Scientist: The target is an archaeal YhbY family RNA-binding protein, or possibly one domain of it: MLPVLRSRAMLLEPAVRIGKNGLTPAVIREIDALLDKRKLVKIKLLKSSMETAEKQQLITAAAKETGALLVQSAGMTFALYREAPGPRPK

The starting nanobody, numbered sequentially along its chain, is: QVQLQESGGGLVQPGGSLRLSCAASGSILDPYTMGWYRQAPGKQREPVAISRSIRRTKYAEPVKGRFTISRDNAQNKVYLQMNSLKPEDTAVYYCWLFQQLTLSQSWGQGTQVTVSS

Here is the predicted structure of the unmutated complex.
């Protein structure tokens, strides 16, 4: 599953950009809504001087707050995946 | 393999309250979603409340404002606080877990909630 998702993520354009204010509640809601519609979402971090530890903390928090699987992290981008549950049983 | 155990069901008068608990054990892989479904006699099982994360929750319309789902990720537990209970809430309540990495669902055996005047 992950190798397929990573290949798909490489071809995506970023749908969300995170600026100097970081992972705000508004950004989390935007990511959450896009995951509901698209399942796989690429996010770009605009802070070019961000330290590796700071970047990883932000990515980890984004995945945790949205309940999404971290698929890929490359440079200043990362991709999250979240599947909807199957149809409810009869 | 995930195992779910519900508790907290019972008989309660209309307007009363109950708190359901569910403990998950086994091979649980992050990220996962937990929640509650219910099934009344002769009806299909339906979602009641789903917690995708501590802050991302969804409720069925008939229970909004009356039921509150909460989650203890450290103990892999989910709770359902049910207030202002009505006879229409009478059902078997099932704990449910969905894992993103495997796309798998797990179900508890259910706990009976009976709201009777």
């Amino acid at each position: 599953m992950l190798p397929v998702l990573r290949s798909r993520a490489m071809l995506l354009e970023p749908a969300v950009r995170i600026g100097k204010n970081g992972l705000t509640p508004a950004v989390i809601r935007e990511i959450d809504a896009l995951l509901d519609k698209r399942k796989l979402v690429k996010i770009k971090l605009l802070k070019s001087s961000m330290e590796t530890a700071e970047k990883q903390q932000l990515i980890t928090a984004a995945a945790k707050e949205t309940g999404a699987l971290l698929v890929q992290s490359a440079g200043m981008t990362f991709a999250l995946y979240r599947e909807a549950p199957g149809p409810r049983p009869k | 393999q995930v195992q779910l155990q519900e508790s907290g069901g019972g008989l309660v008068q209309p307007g009363g309250s109950l708190r359901l608990s569910c403990a998950a054990s086994g091979s649980i892989l992050d990220p996962y979603t937990m929640g509650w479904y219910r099934q009344a006699p002769g009806k299909q099982r339906e979602p009641v409340a789903i917690s995708r994360s501590i802050r991302r929750t969804k409720y069925a319309e008939p229970v909004k404002g009356r039921f509150t789902i909460s989650r203890d990720n450290a103990q892999n537990k989910v709770y359902l606080q049910m207030n202002s209970l009505k006879p229409e809430d009478t059902a078997v309540y099932y704990c449910w877990l969905f894992q993103q990495l495997t796309l798998s669902q797990s179900w508890g055996q259910g706990t009976q909630v009976t709201v009777s005047s």

Colleague: Every structure and outcome here is a computed prediction of the interface, not a laboratory measurement.

Scientist: Should R52Y, in the binder's CDR2, be avoided?

Colleague: No, it boosts predicted binding. Arginine forms a salt bridge with target D36 but lies against the positive target R82. Tyrosine packs against R82 and P85, probably relieving repulsion, while binder K58 gains a salt bridge to target D32, though it also nears R82. This becomes the working design.

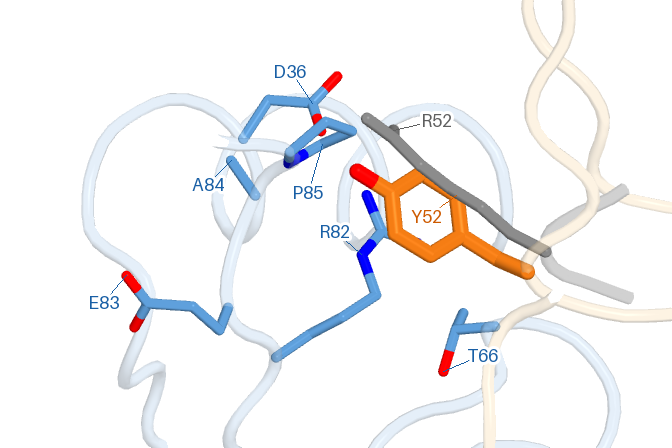
R52Y near target D36, R82 and P85, with the old side chain gray, the new one orange and target residues blue. Dashes in these pictures mark polar contacts in a single prediction; some don't hold up in repeat predictions, and the text doesn't count them.

Scientist: What does P31F, in CDR1, do to binding?

Colleague: Predicted binding becomes much weaker. Proline rests against target A68 and L69, whereas phenylalanine leaves no reliable pose. The site may need proline's compact, rigid ring.

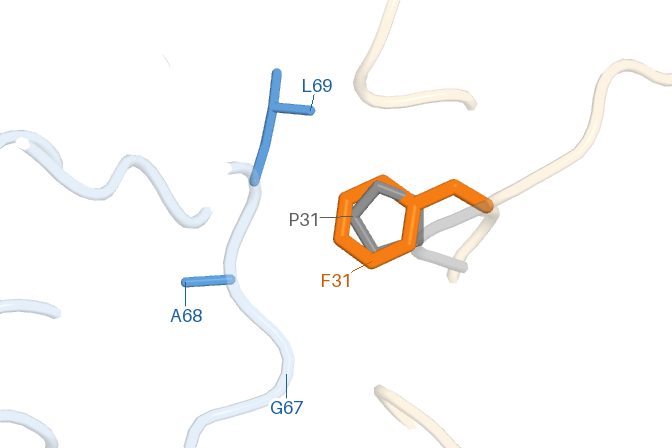
P31F beside target G67, A68 and L69.

Scientist: Does F98R, in CDR3, improve affinity?

Colleague: No, predicted affinity drops sharply. Phenylalanine packs against target E83. Arginine might seem a natural partner for that acid, but this variant has no dependable pose, so contacts cannot explain the loss.

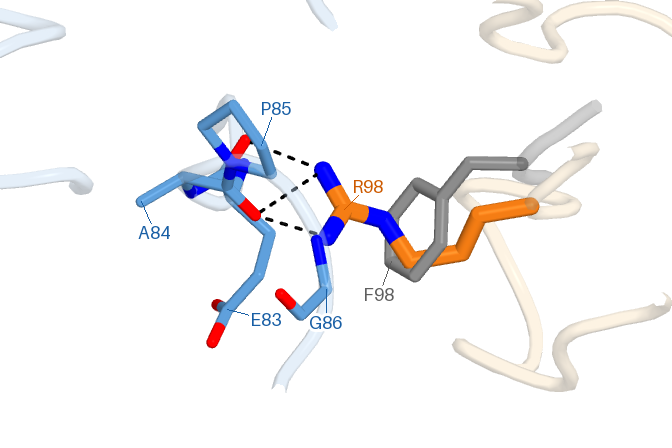
F98R near target E83 and P85.

Scientist: Should we avoid Y52F/R55Q/Q100R/L103T?

Colleague: Yes, predicted binding falls steeply, with no trustworthy pose. Originally, binder R55 pairs with target E65, Q100 hydrogen-bonds to the target E83 backbone, L103 touches target M1 and E83, and Y52 meets target R82 and P85. No single substitution can be blamed.

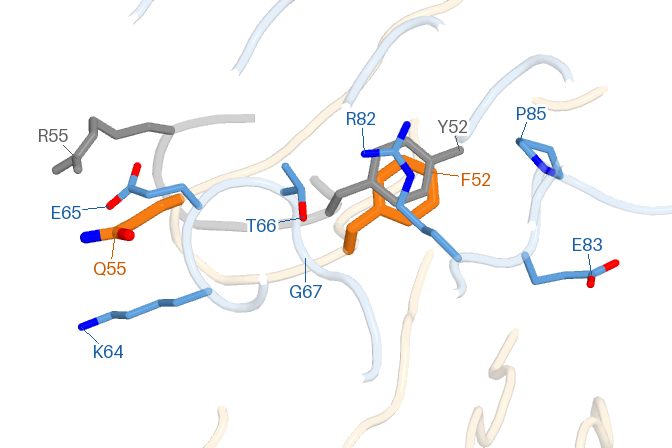
Y52F and R55Q near target E65, R82 and P85.

Scientist: What consequence does L101W, in CDR3, have?

Colleague: Modelled binding becomes far weaker. Leucine makes hydrophobic contact with target L2 and L69. Tryptophan yields no convincing pose, perhaps because its broad, rigid ring fits poorly there.

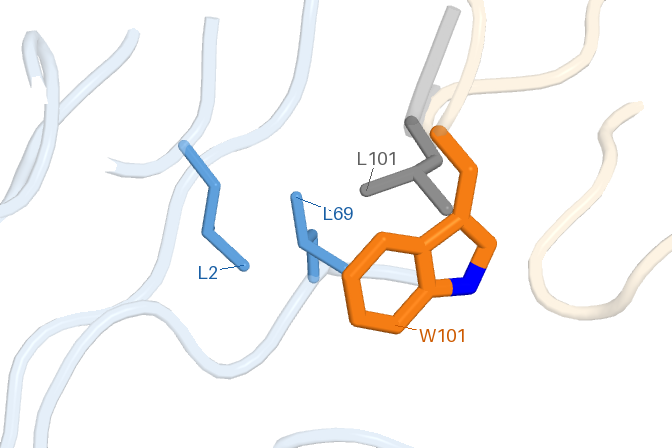
L101W, laid onto the earlier pose, beside target L2 and L69.

Scientist: Can you tell me whether I50V/R55Y/R56K/L103I improves affinity?

Colleague: No, predicted affinity plummets and the pose becomes uncertain. Binder I50, R56 and L103 previously touch target P85, D32 and M1/E83, respectively. Tyrosine cannot keep R55's salt bridge to target E65, a plausible but unisolated cause.

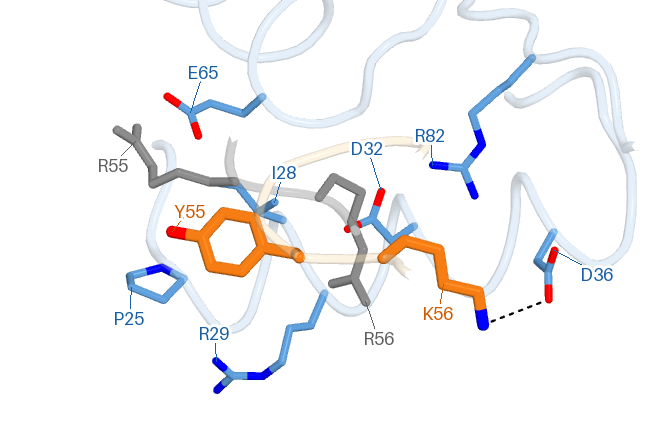
R56K and R55Y near target D32 and E65.

Scientist: Should L103G, in CDR3, be avoided?

Colleague: No, it strengthens predicted binding. Leucine packs against target M1 and E83, while glycine only grazes M1. Binder Y37 gains a hydrogen bond to the target P85 backbone, and Y52 reaches target A84. Removing bulk may let the binder settle better. The working design now carries R52Y/L103G.

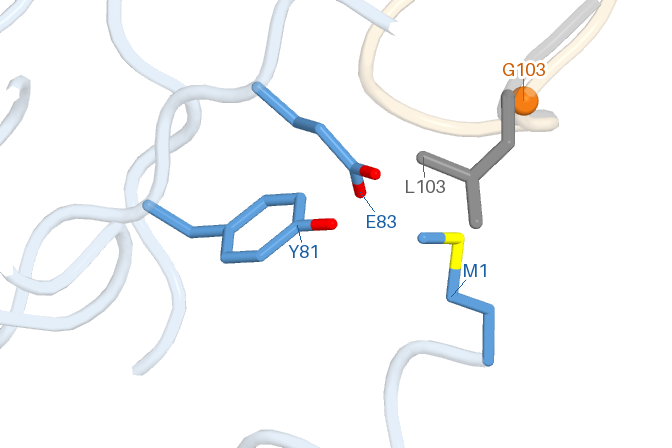
L103G near target M1, Y81 and E83.

Scientist: How does S53K, in CDR2, affect binding?

Colleague: Predicted binding weakens greatly. Serine hydrogen-bonds to the backbone of target E65, near a helix end. Lysine gives no reliable pose and is probably too long for that close approach.

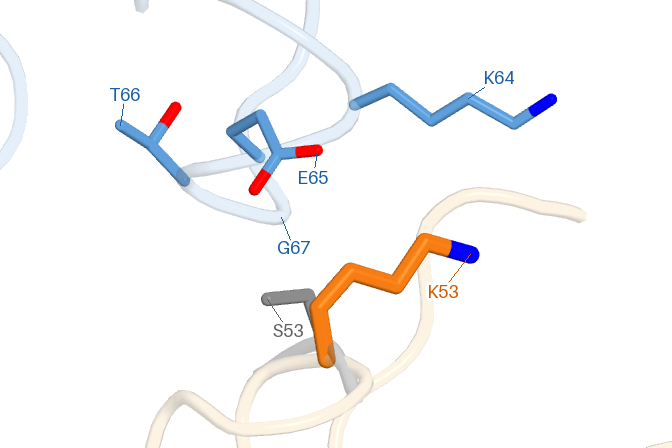
S53K beside target K64, E65 and T66.

Scientist: Does P31I/Y52M/W96Y/L101D raise affinity?

Colleague: No, predicted affinity drops heavily, without a credible pose. Binder P31 and L101 originally flank target L69, Y52 meets target R82 and A84, and W96 covers target A84 and P85. Aspartate may suit L69 poorly, but the effects are inseparable.

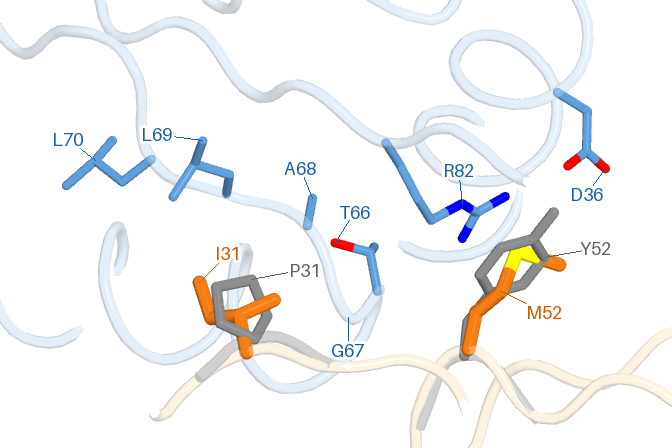
Y52M and P31I, laid onto the earlier pose, near target A68, L69 and R82.

Scientist: Is L29S/F98G/L101R/Q105S one to avoid?

Colleague: Yes, predicted binding drops. Binder position 29 makes no lasting contact either way, and R101 still packs against target L69. Binder F98 gives up target E83 and P85, and Q105 also loses P85. New contacts from binder Y37 and I50 around target P85 and G86 apparently fail to compensate.

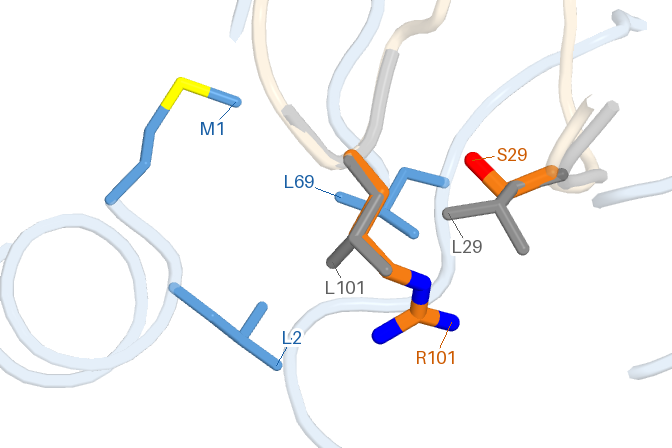
L101R and L29S, with target M1, L2 and L69.

Scientist: What follows from R56N, in CDR2?

Colleague: Predicted binding is essentially unchanged. Packing against target D32 and T66 gives way to a hydrogen bond with D32. Binder P47 gains contact with target R88, while Y37 loses its bond to target P85. Position 56 seems not to need a charge, but the working design keeps arginine.

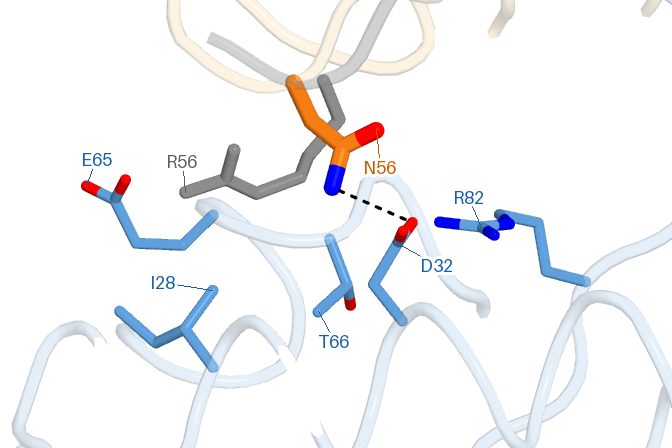
R56N near target D32 and T66.

Scientist: Does S53G improve affinity?

Colleague: No, predicted affinity falls sharply. Glycine only brushes target K64 through G67, and the hydrogen bond to E65 disappears. Binder Y37 and Y52 also lose contacts, although R45 and W107 reach target P89. Smallness alone seems insufficient, which points to serine's hydroxyl.

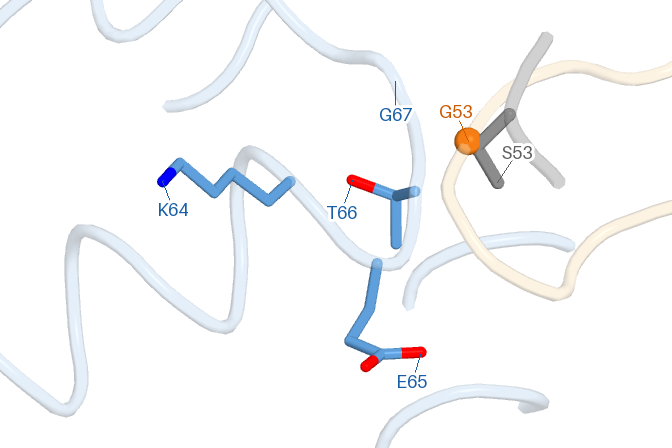
S53G beside target K64, E65, T66 and G67.

Scientist: Should F98K be avoided?

Colleague: Yes, predicted binding drops severely. Phenylalanine lies against target E83 and P85, and lysine leaves the pose unresolved. As with F98R, simply adding a positive charge does not help in this setting.

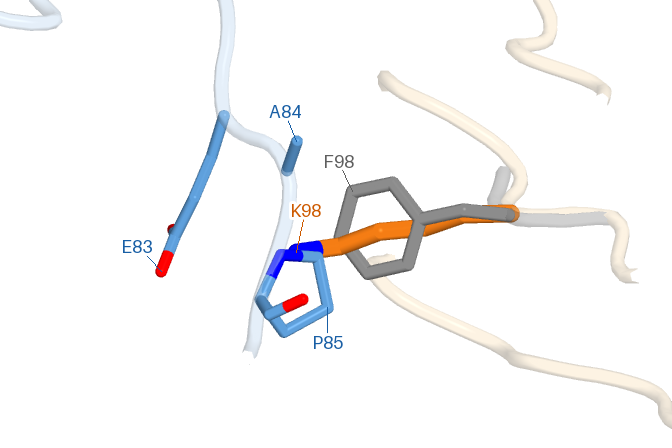
F98K, laid onto the earlier pose, near target E83, A84 and P85.

Scientist: What effect does S53M have?

Colleague: Predicted binding becomes much weaker, with no settled pose. Methionine is bulkier and cannot replace serine's hydrogen bond to target E65. All three replacements suggest a need for a short polar side chain.

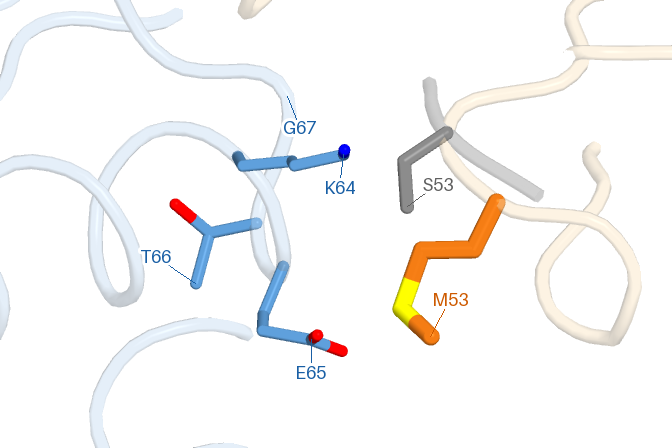
S53M beside target K64, E65 and T66.

Scientist: Does the reversal Y52R improve affinity?

Colleague: No, predicted affinity drops a long way. Arginine regains target D36 but trades tyrosine's packing on R82 and A84 for a like-charge encounter with R82. Binder K58 loses its salt bridge and Y37 its hydrogen bond. New contacts from binder P31 and W107 seemingly cannot offset this.

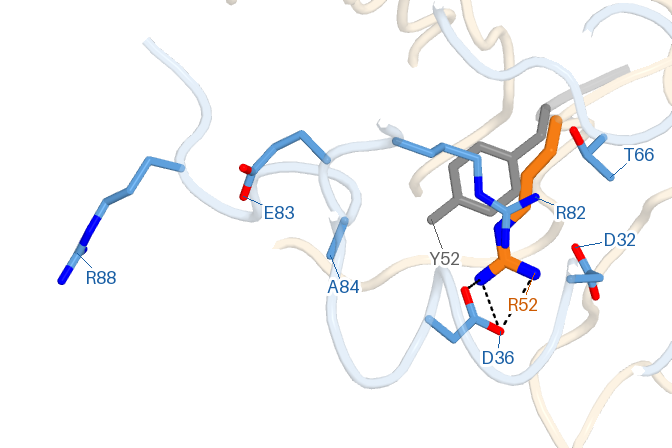
Y52R near target D36, R82 and A84.

Scientist: Should we steer clear of R55G/F98I/L101T/T102F?

Colleague: Yes, predicted binding falls drastically, and no clear pose emerges. Binder R55's bridge to target E65 is removed, the side chains against target E83, P85 and L69 shrink, and bulk arrives where binder T102 skims target M1. Any of these could contribute.

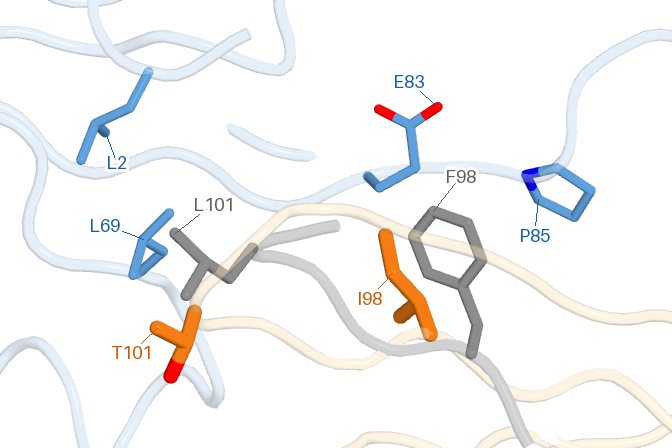
F98I and L101T near target L69, E83 and P85.

Scientist: What consequence does I50V/R56L/F98R/L101R have?

Colleague: Predicted binding becomes stronger. Binder V50 packs against target P85, where isoleucine only grazed A84. L56 keeps contact with target D32 and T66, R101 stays against target L69, and R98 forms a salt bridge with target E83. Binder Y37 shifts its hydrogen bond to the target G86 backbone.

F98R fared badly alone, before L103G, so its effect apparently depends on its surroundings. No one substitution earns the credit, and all four join the working design.

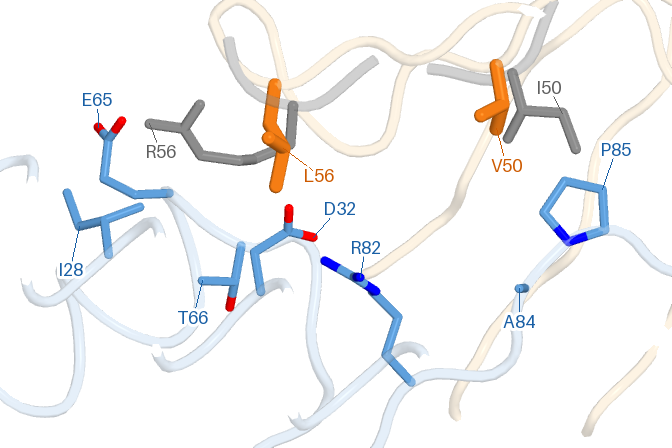
R56L and I50V near target D32, T66, A84 and P85.

Scientist: Does P31L improve affinity?

Colleague: No, predicted affinity drops steeply. Proline contacts target G67, A68 and L69, whereas leucine meets K64 in a shifted pose. Binder R101 leaves target L69, and Q100 loses target R82 and its bond to the E83 backbone, which binder R98 takes over. Proline probably helps position the binder.

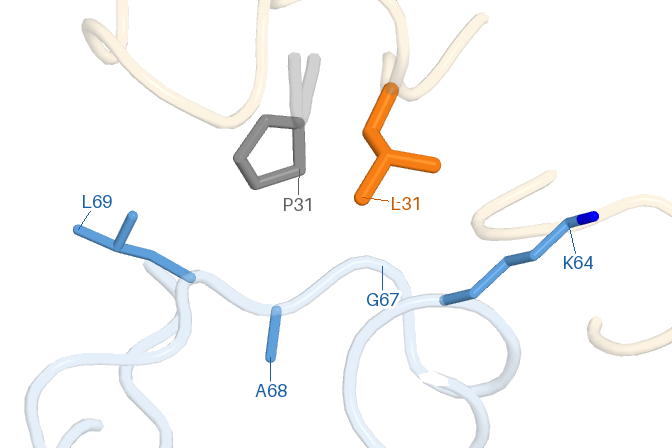
P31L near target K64, G67, A68 and L69.

Scientist: Should Y52N be avoided?

Colleague: Yes, predicted binding declines greatly, with no dependable pose. Asparagine is neutral too, but lacks the ring that packs against target R82 and P85. Tyrosine therefore seems to offer more than relief from repulsion.

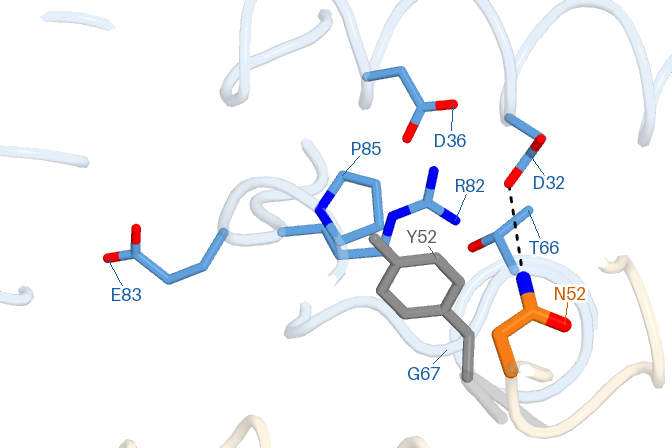
Y52N near target D36, R82 and P85.

Scientist: Which design is best overall?

Colleague: The one carrying I50V/R52Y/R56L/F98R/L101R/L103G. It has a confidently modelled interface and is predicted to bind far better than the start: QVQLQESGGGLVQPGGSLRLSCAASGSILDPYTMGWYRQAPGKQREPVAVSYSIRLTKYAEPVKGRFTISRDNAQNKVYLQMNSLKPEDTAVYYCWLRQQRTGSQSWGQGTQVTVSS

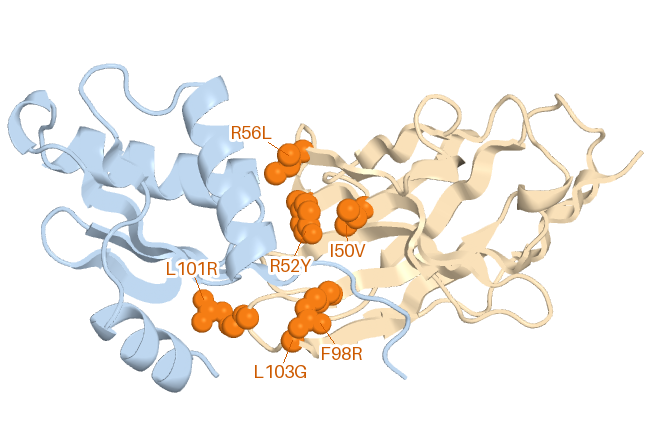
The final complex, with the target pale blue, the binder pale orange and side chains that differ from the start as orange spheres.

Scientist: What does this target want from a binder?

Colleague: The predictions favor close coverage of target R82 through P87. Binder Y52 lays a neutral aromatic ring against R82 and P85, while binder Y37, V50 and W96 also gather around P85. Binder Q100 and Y37 hydrogen-bond to that stretch's backbone.

Around target E65 through L69, they favor a compact proline at binder position 31 and serine's small hydroxyl at 53. Binder R55 and K58 supply positive charges for target E65, D32 and D36, though neither is tested alone. Position 56 is more tolerant, and glycine beats leucine at 103. Arginines at 98 and 101, facing target E83 and L69, are supported only in combination with V50 and L56.

The predictions argue against arginine or asparagine at binder position 52, larger residues at 31, replacing serine 53, tryptophan at 101, and introducing a positive charge at 98 on its own.